# Designing a helical minibinder against a bacterial acylphosphatase

## Target and starting design

The target is a bacterial acylphosphatase, a small enzyme that hydrolyses acyl phosphates. The binder is a 91-residue helical minibinder. Every structure and every outcome described here is computed, not measured, so the binding effects, however plausible, remain predictions.

Target sequence: MKAVRIVVAGLVQGVWYRASTRREAQRLNLSGWVRNLPDGRVEIQAQGPDQALEELIHWCHEGPPGARVTAVTVEPLAPEPQLCGFEVRY

Starting design: NQQEEGESEAARRRRLRRLLRLARRLLRKLKGAKTRREAKAVVREFYEAAGEKRQARTMQRVLSRMSDRAAIRKVRVYLEDPVESIERQLQ

In the model, the starting design sits against three neighbouring parts of the target: the loop from L11 to W16, the helix carrying R18, A19 and R22, and the chain end from E87 to Y90. Helix 3 of the binder covers the loop. There, Q55 hydrogen-bonds to the backbone of the target's G14 and to its N36, while T58 and M59 rest on G14. The binder's loop residue E52 forms a salt bridge with the target's R18.

Helix 4 of the binder spans the rest. Its K74 and Y78 lie against the target's W16, E84 pairs with R22, and P82 and I86 touch Y90. Further along, S85, R88 and Q89 all engage E87, and S85 and Q89 also hydrogen-bond to the backbone of V88. Helix 1 adds R15, which hydrogen-bonds to the backbone of Y90.

Each variant below is built on the best design so far and compared with it.

## L19I

This variant replaces L19, on helix 1 of the binder, with isoleucine. It underperforms the best design so far in silico, and the starting design is retained. L19 makes only a slight contact with the target's Y90. The variant's modelled pose is too uncertain to show what I19 does instead. Both side chains are greasy and equal in size, so a difference in shape may matter, but the contacts do not settle it.

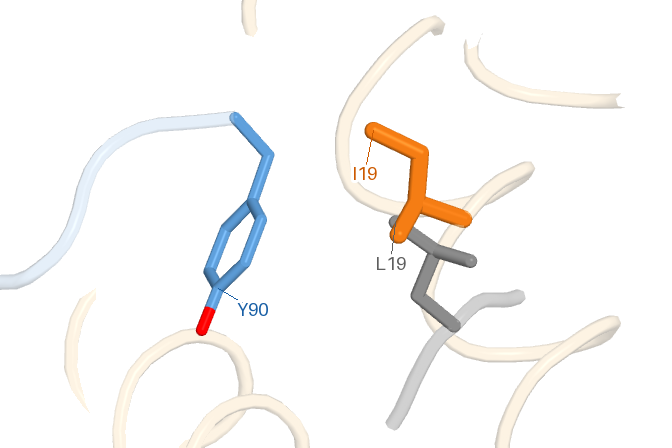
Close-up of L19I, with the old side chain in gray, the new one in orange and the target's Y90 in blue. Dashes in these pictures mark polar contacts in a single prediction; a bond that most other predictions lack is treated as absent in the text.

## N1D, E52A and M59I

Three binder residues change together: N1 in the N-terminal loop becomes aspartate, E52 in a loop becomes alanine, and M59 on helix 3 becomes isoleucine. The variant is predicted to bind far worse, so none of the replacements is kept. N1 lightly touches the target's W33 and R89, E52 pairs with R18 and hydrogen-bonds to N36, and M59 rests on G14. No reliable pose emerges for the variant. Alanine cannot form the salt bridge to R18, which may contribute, but the three effects cannot be separated.

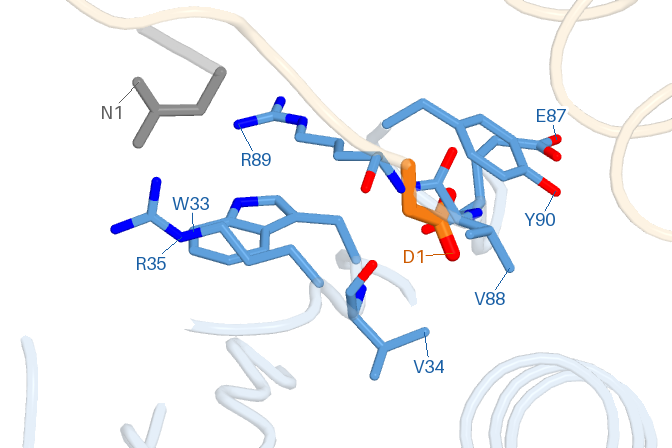
Close-up of N1D, laid onto the earlier design's pose, with target residues W33, R89 and their neighbours.

## Q55N

On helix 3 of the binder, Q55 becomes asparagine, a shorter side chain with the same amide group. Predicted binding is about unchanged, and the starting design stays the reference. Q55 hydrogen-bonds to the backbone of the target's G14 and to N36. N55 hydrogen-bonds to Q13 instead and lies against Q13 and G14. Elsewhere, the binder's V62 gains contact with W16, while E52 loses its hydrogen bond to N36, and R54 and D81 lose contacts with G40 and A19. One plausible reading is that these gains and losses roughly cancel.

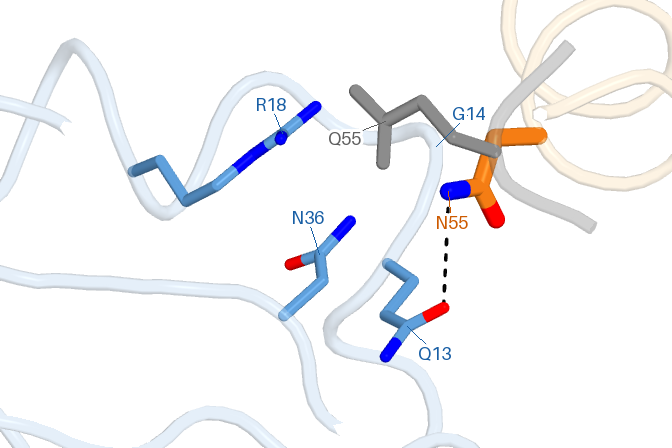
Close-up of Q55N, with target residues Q13, G14, R18 and N36.

## Q89K

Q89, near the end of helix 4 of the binder, becomes lysine. The modelled interaction gets much weaker, and glutamine stays. Q89 lies against the target's E87 and hydrogen-bonds to the backbone of V88. The variant has no dependable pose, so the fate of those contacts is unknown. A positive lysine should be attracted to the negative E87, so charge at that residue does not account for the drop, and the contacts leave it unexplained.

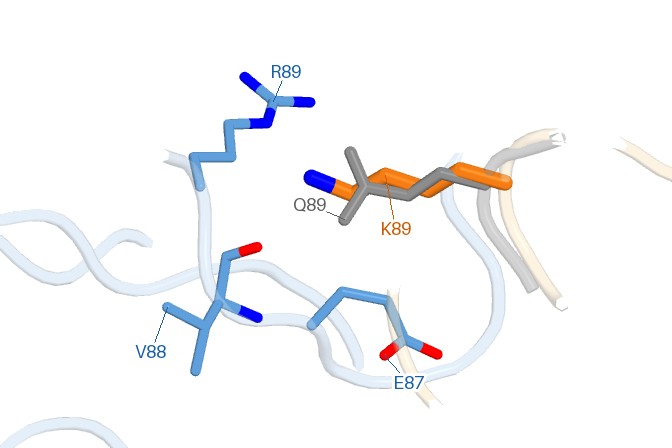
Close-up of Q89K, laid onto the earlier design's pose, with target residues E87, V88 and R89.

## Q55D

Here the binder's Q55 becomes aspartate, which is close to asparagine in size but negatively charged. The variant outperforms the starting design in silico and becomes the best design so far, with D55 carried forward. D55 keeps the hydrogen bonds to the backbone of the target's G14 and to N36, touches Q13 and G14, and adds a salt bridge with R18. The binder's S85 also gains contact with R22, while E52 loses its hydrogen bond to N36. The likely benefit is the negative charge beside the positive R18, which neither glutamine nor asparagine supplies.

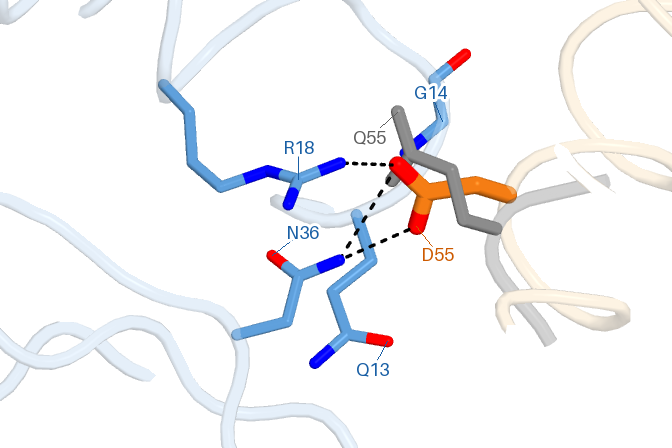
Close-up of Q55D, with target residues Q13, G14, R18 and N36.

## Y47F

Y47, on helix 2 of the binder, becomes phenylalanine, which keeps the aromatic ring but lacks the hydroxyl. Predicted binding is reduced, so tyrosine remains. Both side chains graze the target's R18 and Y90 in the same light way. The contacts therefore do not explain the result. Loss of the polar hydroxyl is the only chemical change, but the model shows no bond that depends on it.

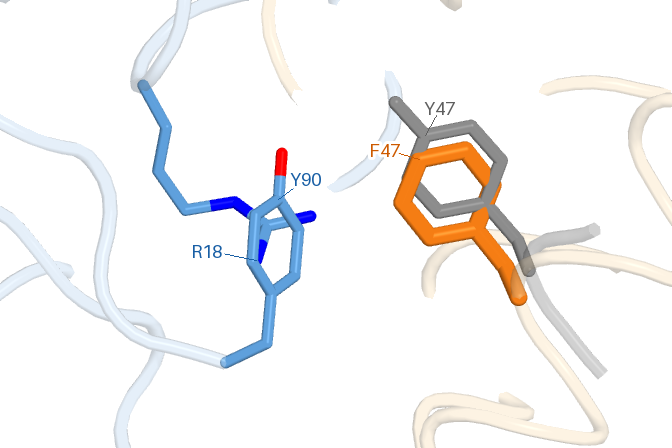
Close-up of Y47F, with target residues R18 and Y90.

## S85Y

On helix 4 of the binder, the small S85 becomes the large aromatic tyrosine. This variant is predicted to bind far worse, and S85 is kept. Serine touches the target's R22 and hydrogen-bonds to both E87 and the backbone of V88. With tyrosine, the pose is too uncertain to read. The side chain may simply be too bulky for a spot where serine sits close to several target residues.

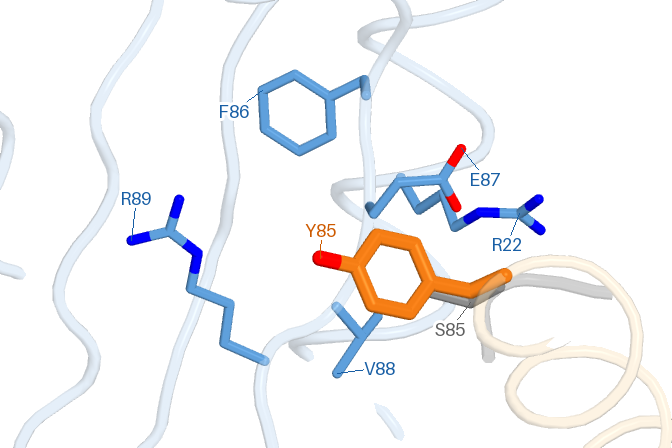
Close-up of S85Y, laid onto the earlier design's pose, with target residues R22, E87, V88 and their neighbours.

## R88M

R88, also on helix 4 of the binder, becomes methionine, which is uncharged. The variant falls far short of the best design so far in silico, and arginine stays. R88 lies against the target's E87 and forms a salt bridge with it, although it also sits near R22, which has the same charge. Methionine removes both the attraction and the repulsion. Losing the charge pairing with E87 may be the costlier part, but the variant's pose is not reliable enough to confirm this.

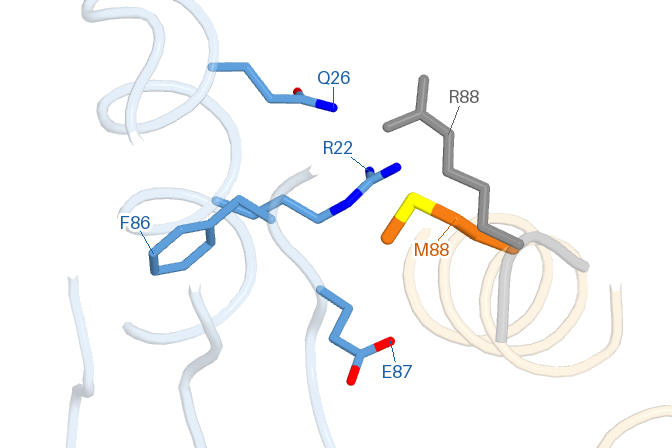
Close-up of R88M, with target residues R22, Q26, F86 and E87.

## Q2W, M59A and P82F

Three binder residues change at once: Q2 in the N-terminal loop becomes tryptophan, M59 on helix 3 becomes alanine, and P82 on helix 4 becomes phenylalanine. The modelled interaction gets much stronger, and all three replacements join D55 in the best design so far. W2 lies firmly against the target's P38, which Q2 only grazes. A59 keeps a light touch on G14 and gives up M59's contact with W16. F82 stays against Y90, as P82 did.

The binder's Y78 gains a hydrogen bond to Y90, while D81 loses contact with A19 and S85 loses its bond to the backbone of V88. Added aromatic surface beside P38 and Y90 may help, but the variant does not show which replacement matters.

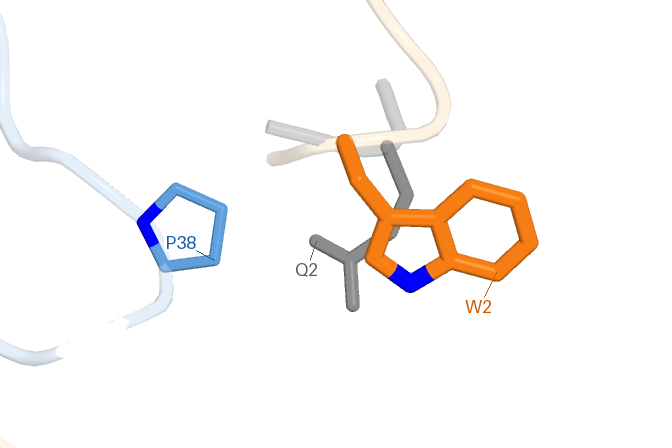
Close-up of Q2W, with the target's P38.

## R15Y, R61Q and F82W

In this variant, R15 on helix 1 of the binder becomes tyrosine, R61 on helix 3 becomes glutamine, and F82 on helix 4 becomes tryptophan. It is predicted to bind far worse, and all three are dropped. R15 hydrogen-bonds to the backbone of the target's Y90, whereas Y15 only skims that residue. Position 61 has no steady target contact either way. W82 stays against Y90 and even gains a hydrogen bond to it. The lost bond at position 15 is one possible cause, but the replacements are not tested apart.

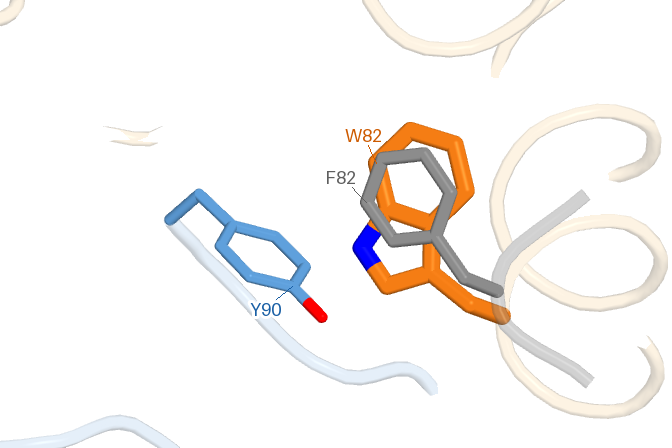
Close-up of F82W, with the target's Y90.

## Y47L

The binder's Y47 becomes leucine, which lacks both the aromatic ring and the hydroxyl. Predicted binding is greatly reduced, and tyrosine stays. In the current design Y47 lightly meets the target's W16 and R18; L47 meets only R18. The model also gains a hydrogen bond from the binder's E52 to N36 and one from the backbone of its K74 to W16, so the contacts do not explain so large a drop. Loss of the aromatic ring may contribute.

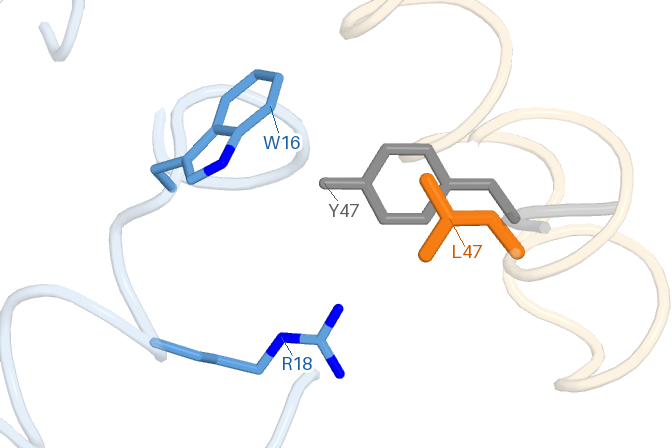
Close-up of Y47L, with target residues W16 and R18.

## E5A, Y47F and I86V

Three binder residues change: E5 in the N-terminal loop becomes alanine, Y47 on helix 2 becomes phenylalanine, and I86 on helix 4 becomes valine. The variant underperforms in silico, and none is adopted. Position 5 has no steady target contact before or after. F47 grazes the target's G14 rather than W16 and R18, and V86 still lies against Y90.

Around them, the binder's R54 loses contact with Q13 and G40, and D55 loses its bond to the backbone of G14. New hydrogen bonds link Y78 to R18 and the backbones of A59 and K74 to G14 and W16. Y47F also lowers predicted binding by itself in an earlier design, so it may contribute here, but the shares remain unknown.

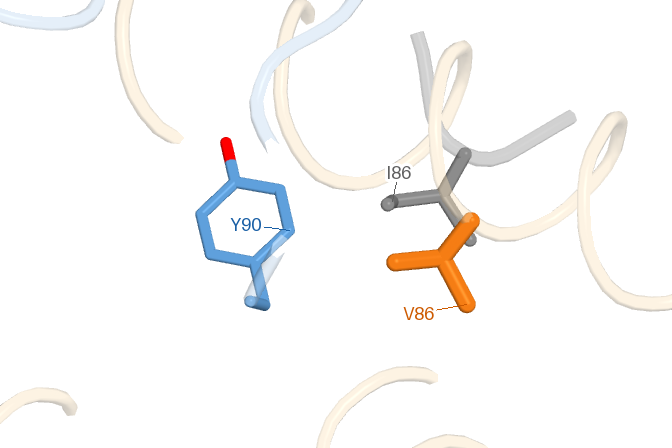
Close-up of I86V, with the target's Y90.

## K34R

K34, in a loop of the binder, becomes arginine. Predicted binding is about unchanged, and the best design so far keeps lysine. Neither side chain has a steady contact with the target, and both are positively charged. A conservative replacement away from the interface would be expected to matter little.

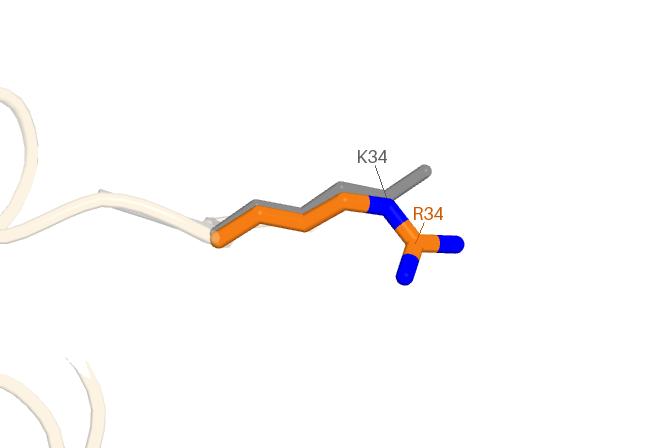
Close-up of K34R, where no target residue is close enough to be drawn.

## Y78A

On helix 4 of the binder, Y78 becomes alanine, which removes nearly the whole side chain. The variant is predicted to bind worse, and tyrosine is kept. Y78 lies against the target's W16 and A19 and hydrogen-bonds to Y90. A78 retains only the contact with W16. The loss of aromatic surface and of a hydrogen bond offers a reasonable explanation.

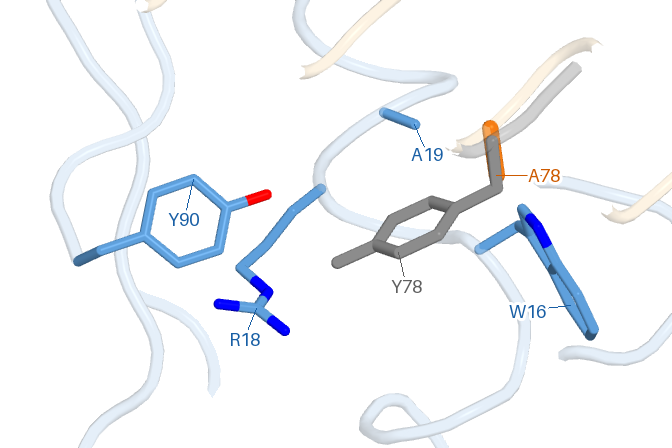
Close-up of Y78A, with target residues W16, R18, A19 and Y90.

## W2H, R15N and L16A

W2 in the binder's N-terminal loop becomes histidine, while R15 and L16 on its helix 1 become asparagine and alanine. The modelled interaction gets much weaker, and all three are rejected. H2 has no steady target contact, so W2's hold on P38 disappears. N15 only skims the target's Y90 instead of bonding to its backbone, and A16 loses a light touch on the same residue.

The binder's L19 moves against Y90, but its R12 comes near the like-charged R89. R54 also loses contact with Q13, and both S85 and R88 lose their bonds to E87. Several lost contacts fit the decline, and no single replacement can be blamed.

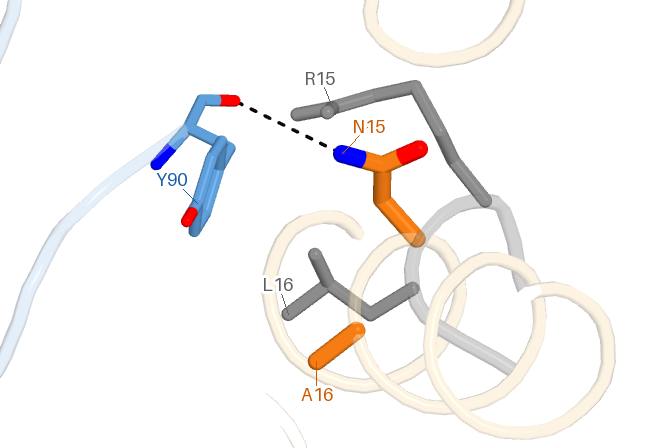
Close-up of R15N and L16A, with the target's Y90.

## S85N

The binder's S85 becomes asparagine, a somewhat larger polar side chain. The variant outperforms its predecessor in silico, so N85 is carried forward into the new best design so far. S85 touches the target's R22 and hydrogen-bonds to E87. N85 instead hydrogen-bonds to R22 and to the backbone of V88, and lies against both residues. The binder's R88 loses its salt bridge with E87. The amide may add useful polar contacts without the bulk of tyrosine.

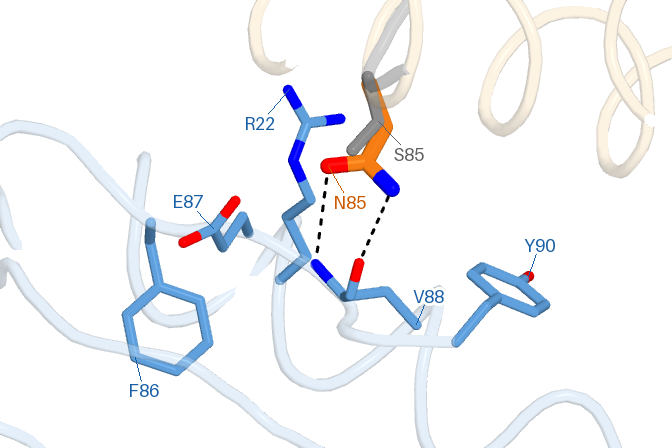
Close-up of S85N, with target residues R22, F86, E87, V88 and Y90.

## L19Y, V62R and R88E

Three binder residues change: L19 on helix 1 becomes tyrosine, V62 on helix 3 becomes arginine, and R88 on helix 4 becomes glutamate. The variant is predicted to bind far worse, and none is kept. Y19 lightly touches the target's Y90. R62 contacts V15 and W16 and hydrogen-bonds to the backbone of P65. E88 forms a salt bridge with R22 in place of a like-charge approach, and the binder's E84 gains one with R23. Its E52 loses contact with Y90. Most of these changes look favourable, so the contacts do not explain the result.

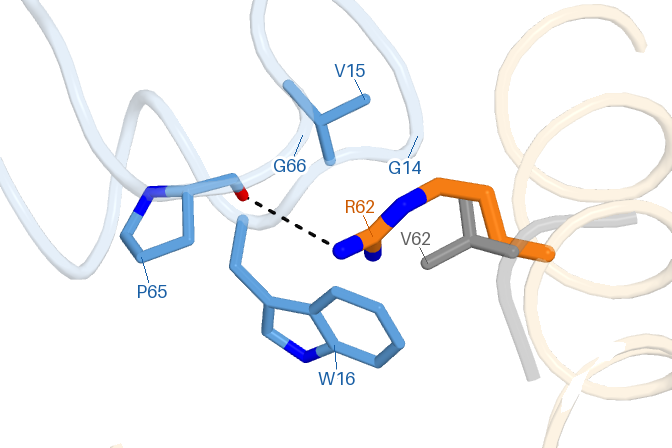
Close-up of V62R in the triple variant, with target residues G14, V15, W16, P65 and G66.

## V62R

Here V62 alone becomes arginine. Predicted binding is again greatly reduced, and valine stays. R62 makes the same contacts as in the triple variant, with V15, W16 and the backbone of the target's P65, and the binder's E52 again loses contact with Y90. This replacement is therefore enough by itself to cause a large predicted loss. Putting a charged side chain where a small greasy one meets W16 may cost more than the added contacts return.

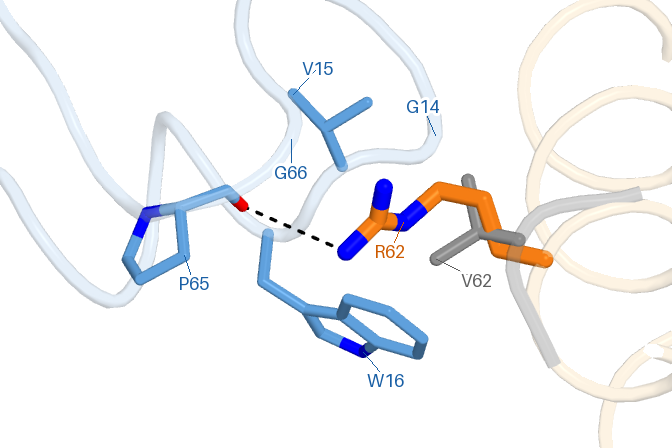
Close-up of V62R alone, with target residues G14, V15, W16, P65 and G66.

## Final design

The overall best is the design carrying Q2W, Q55D, M59A, P82F and S85N. It is predicted to bind far better than the starting design, and its modelled interface is confident.

Final design: NWQEEGESEAARRRRLRRLLRLARRLLRKLKGAKTRREAKAVVREFYEAAGEKRDARTAQRVLSRMSDRAAIRKVRVYLEDFVENIERQLQ

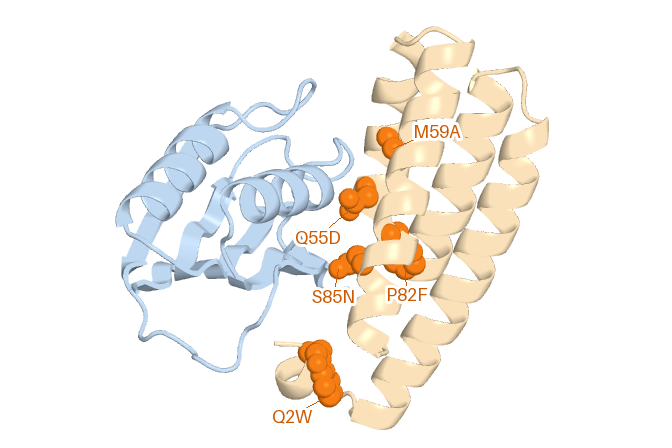
The whole final complex, with the target in pale blue, the binder in pale orange and the side chains that differ from the start as orange spheres.

## What this target wants from a binder

The predictions favor a negative side chain facing the target's R18. At binder position 55, aspartate improves on glutamine, while asparagine makes no clear difference. E52 also pairs with R18, but its importance is untested in isolation.

Around W16, they favor a small greasy residue at position 62 and tyrosine at position 78; arginine at 62 and alanine at 78 are best avoided. Y47 is also worth keeping: phenylalanine lowers predicted binding and leucine lowers it greatly, though the contacts do not show why.

Near R22 and the chain end, position 85 suits a compact polar residue, with asparagine ahead of serine and tyrosine far behind. Q89 should stay rather than become lysine, and R88 rather than methionine. Glutamate at 88 is unresolved, because it is tested only alongside the harmful V62R.

Other advice is less certain. Tryptophan at position 2, alanine at 59 and phenylalanine at 82 arrive together in a much improved design, so their shares are unknown. Both variants that replace R15, which bonds to the backbone of Y90, fare far worse, but each carries other replacements. L19 is preferred to isoleucine, while K34, away from the interface, tolerates arginine.

The broader lesson is to match charge at R18, keep greasy and aromatic surface at W16, and use compact polar groups beside R22 and V88. Extra contacts alone are a poor guide, as V62R shows.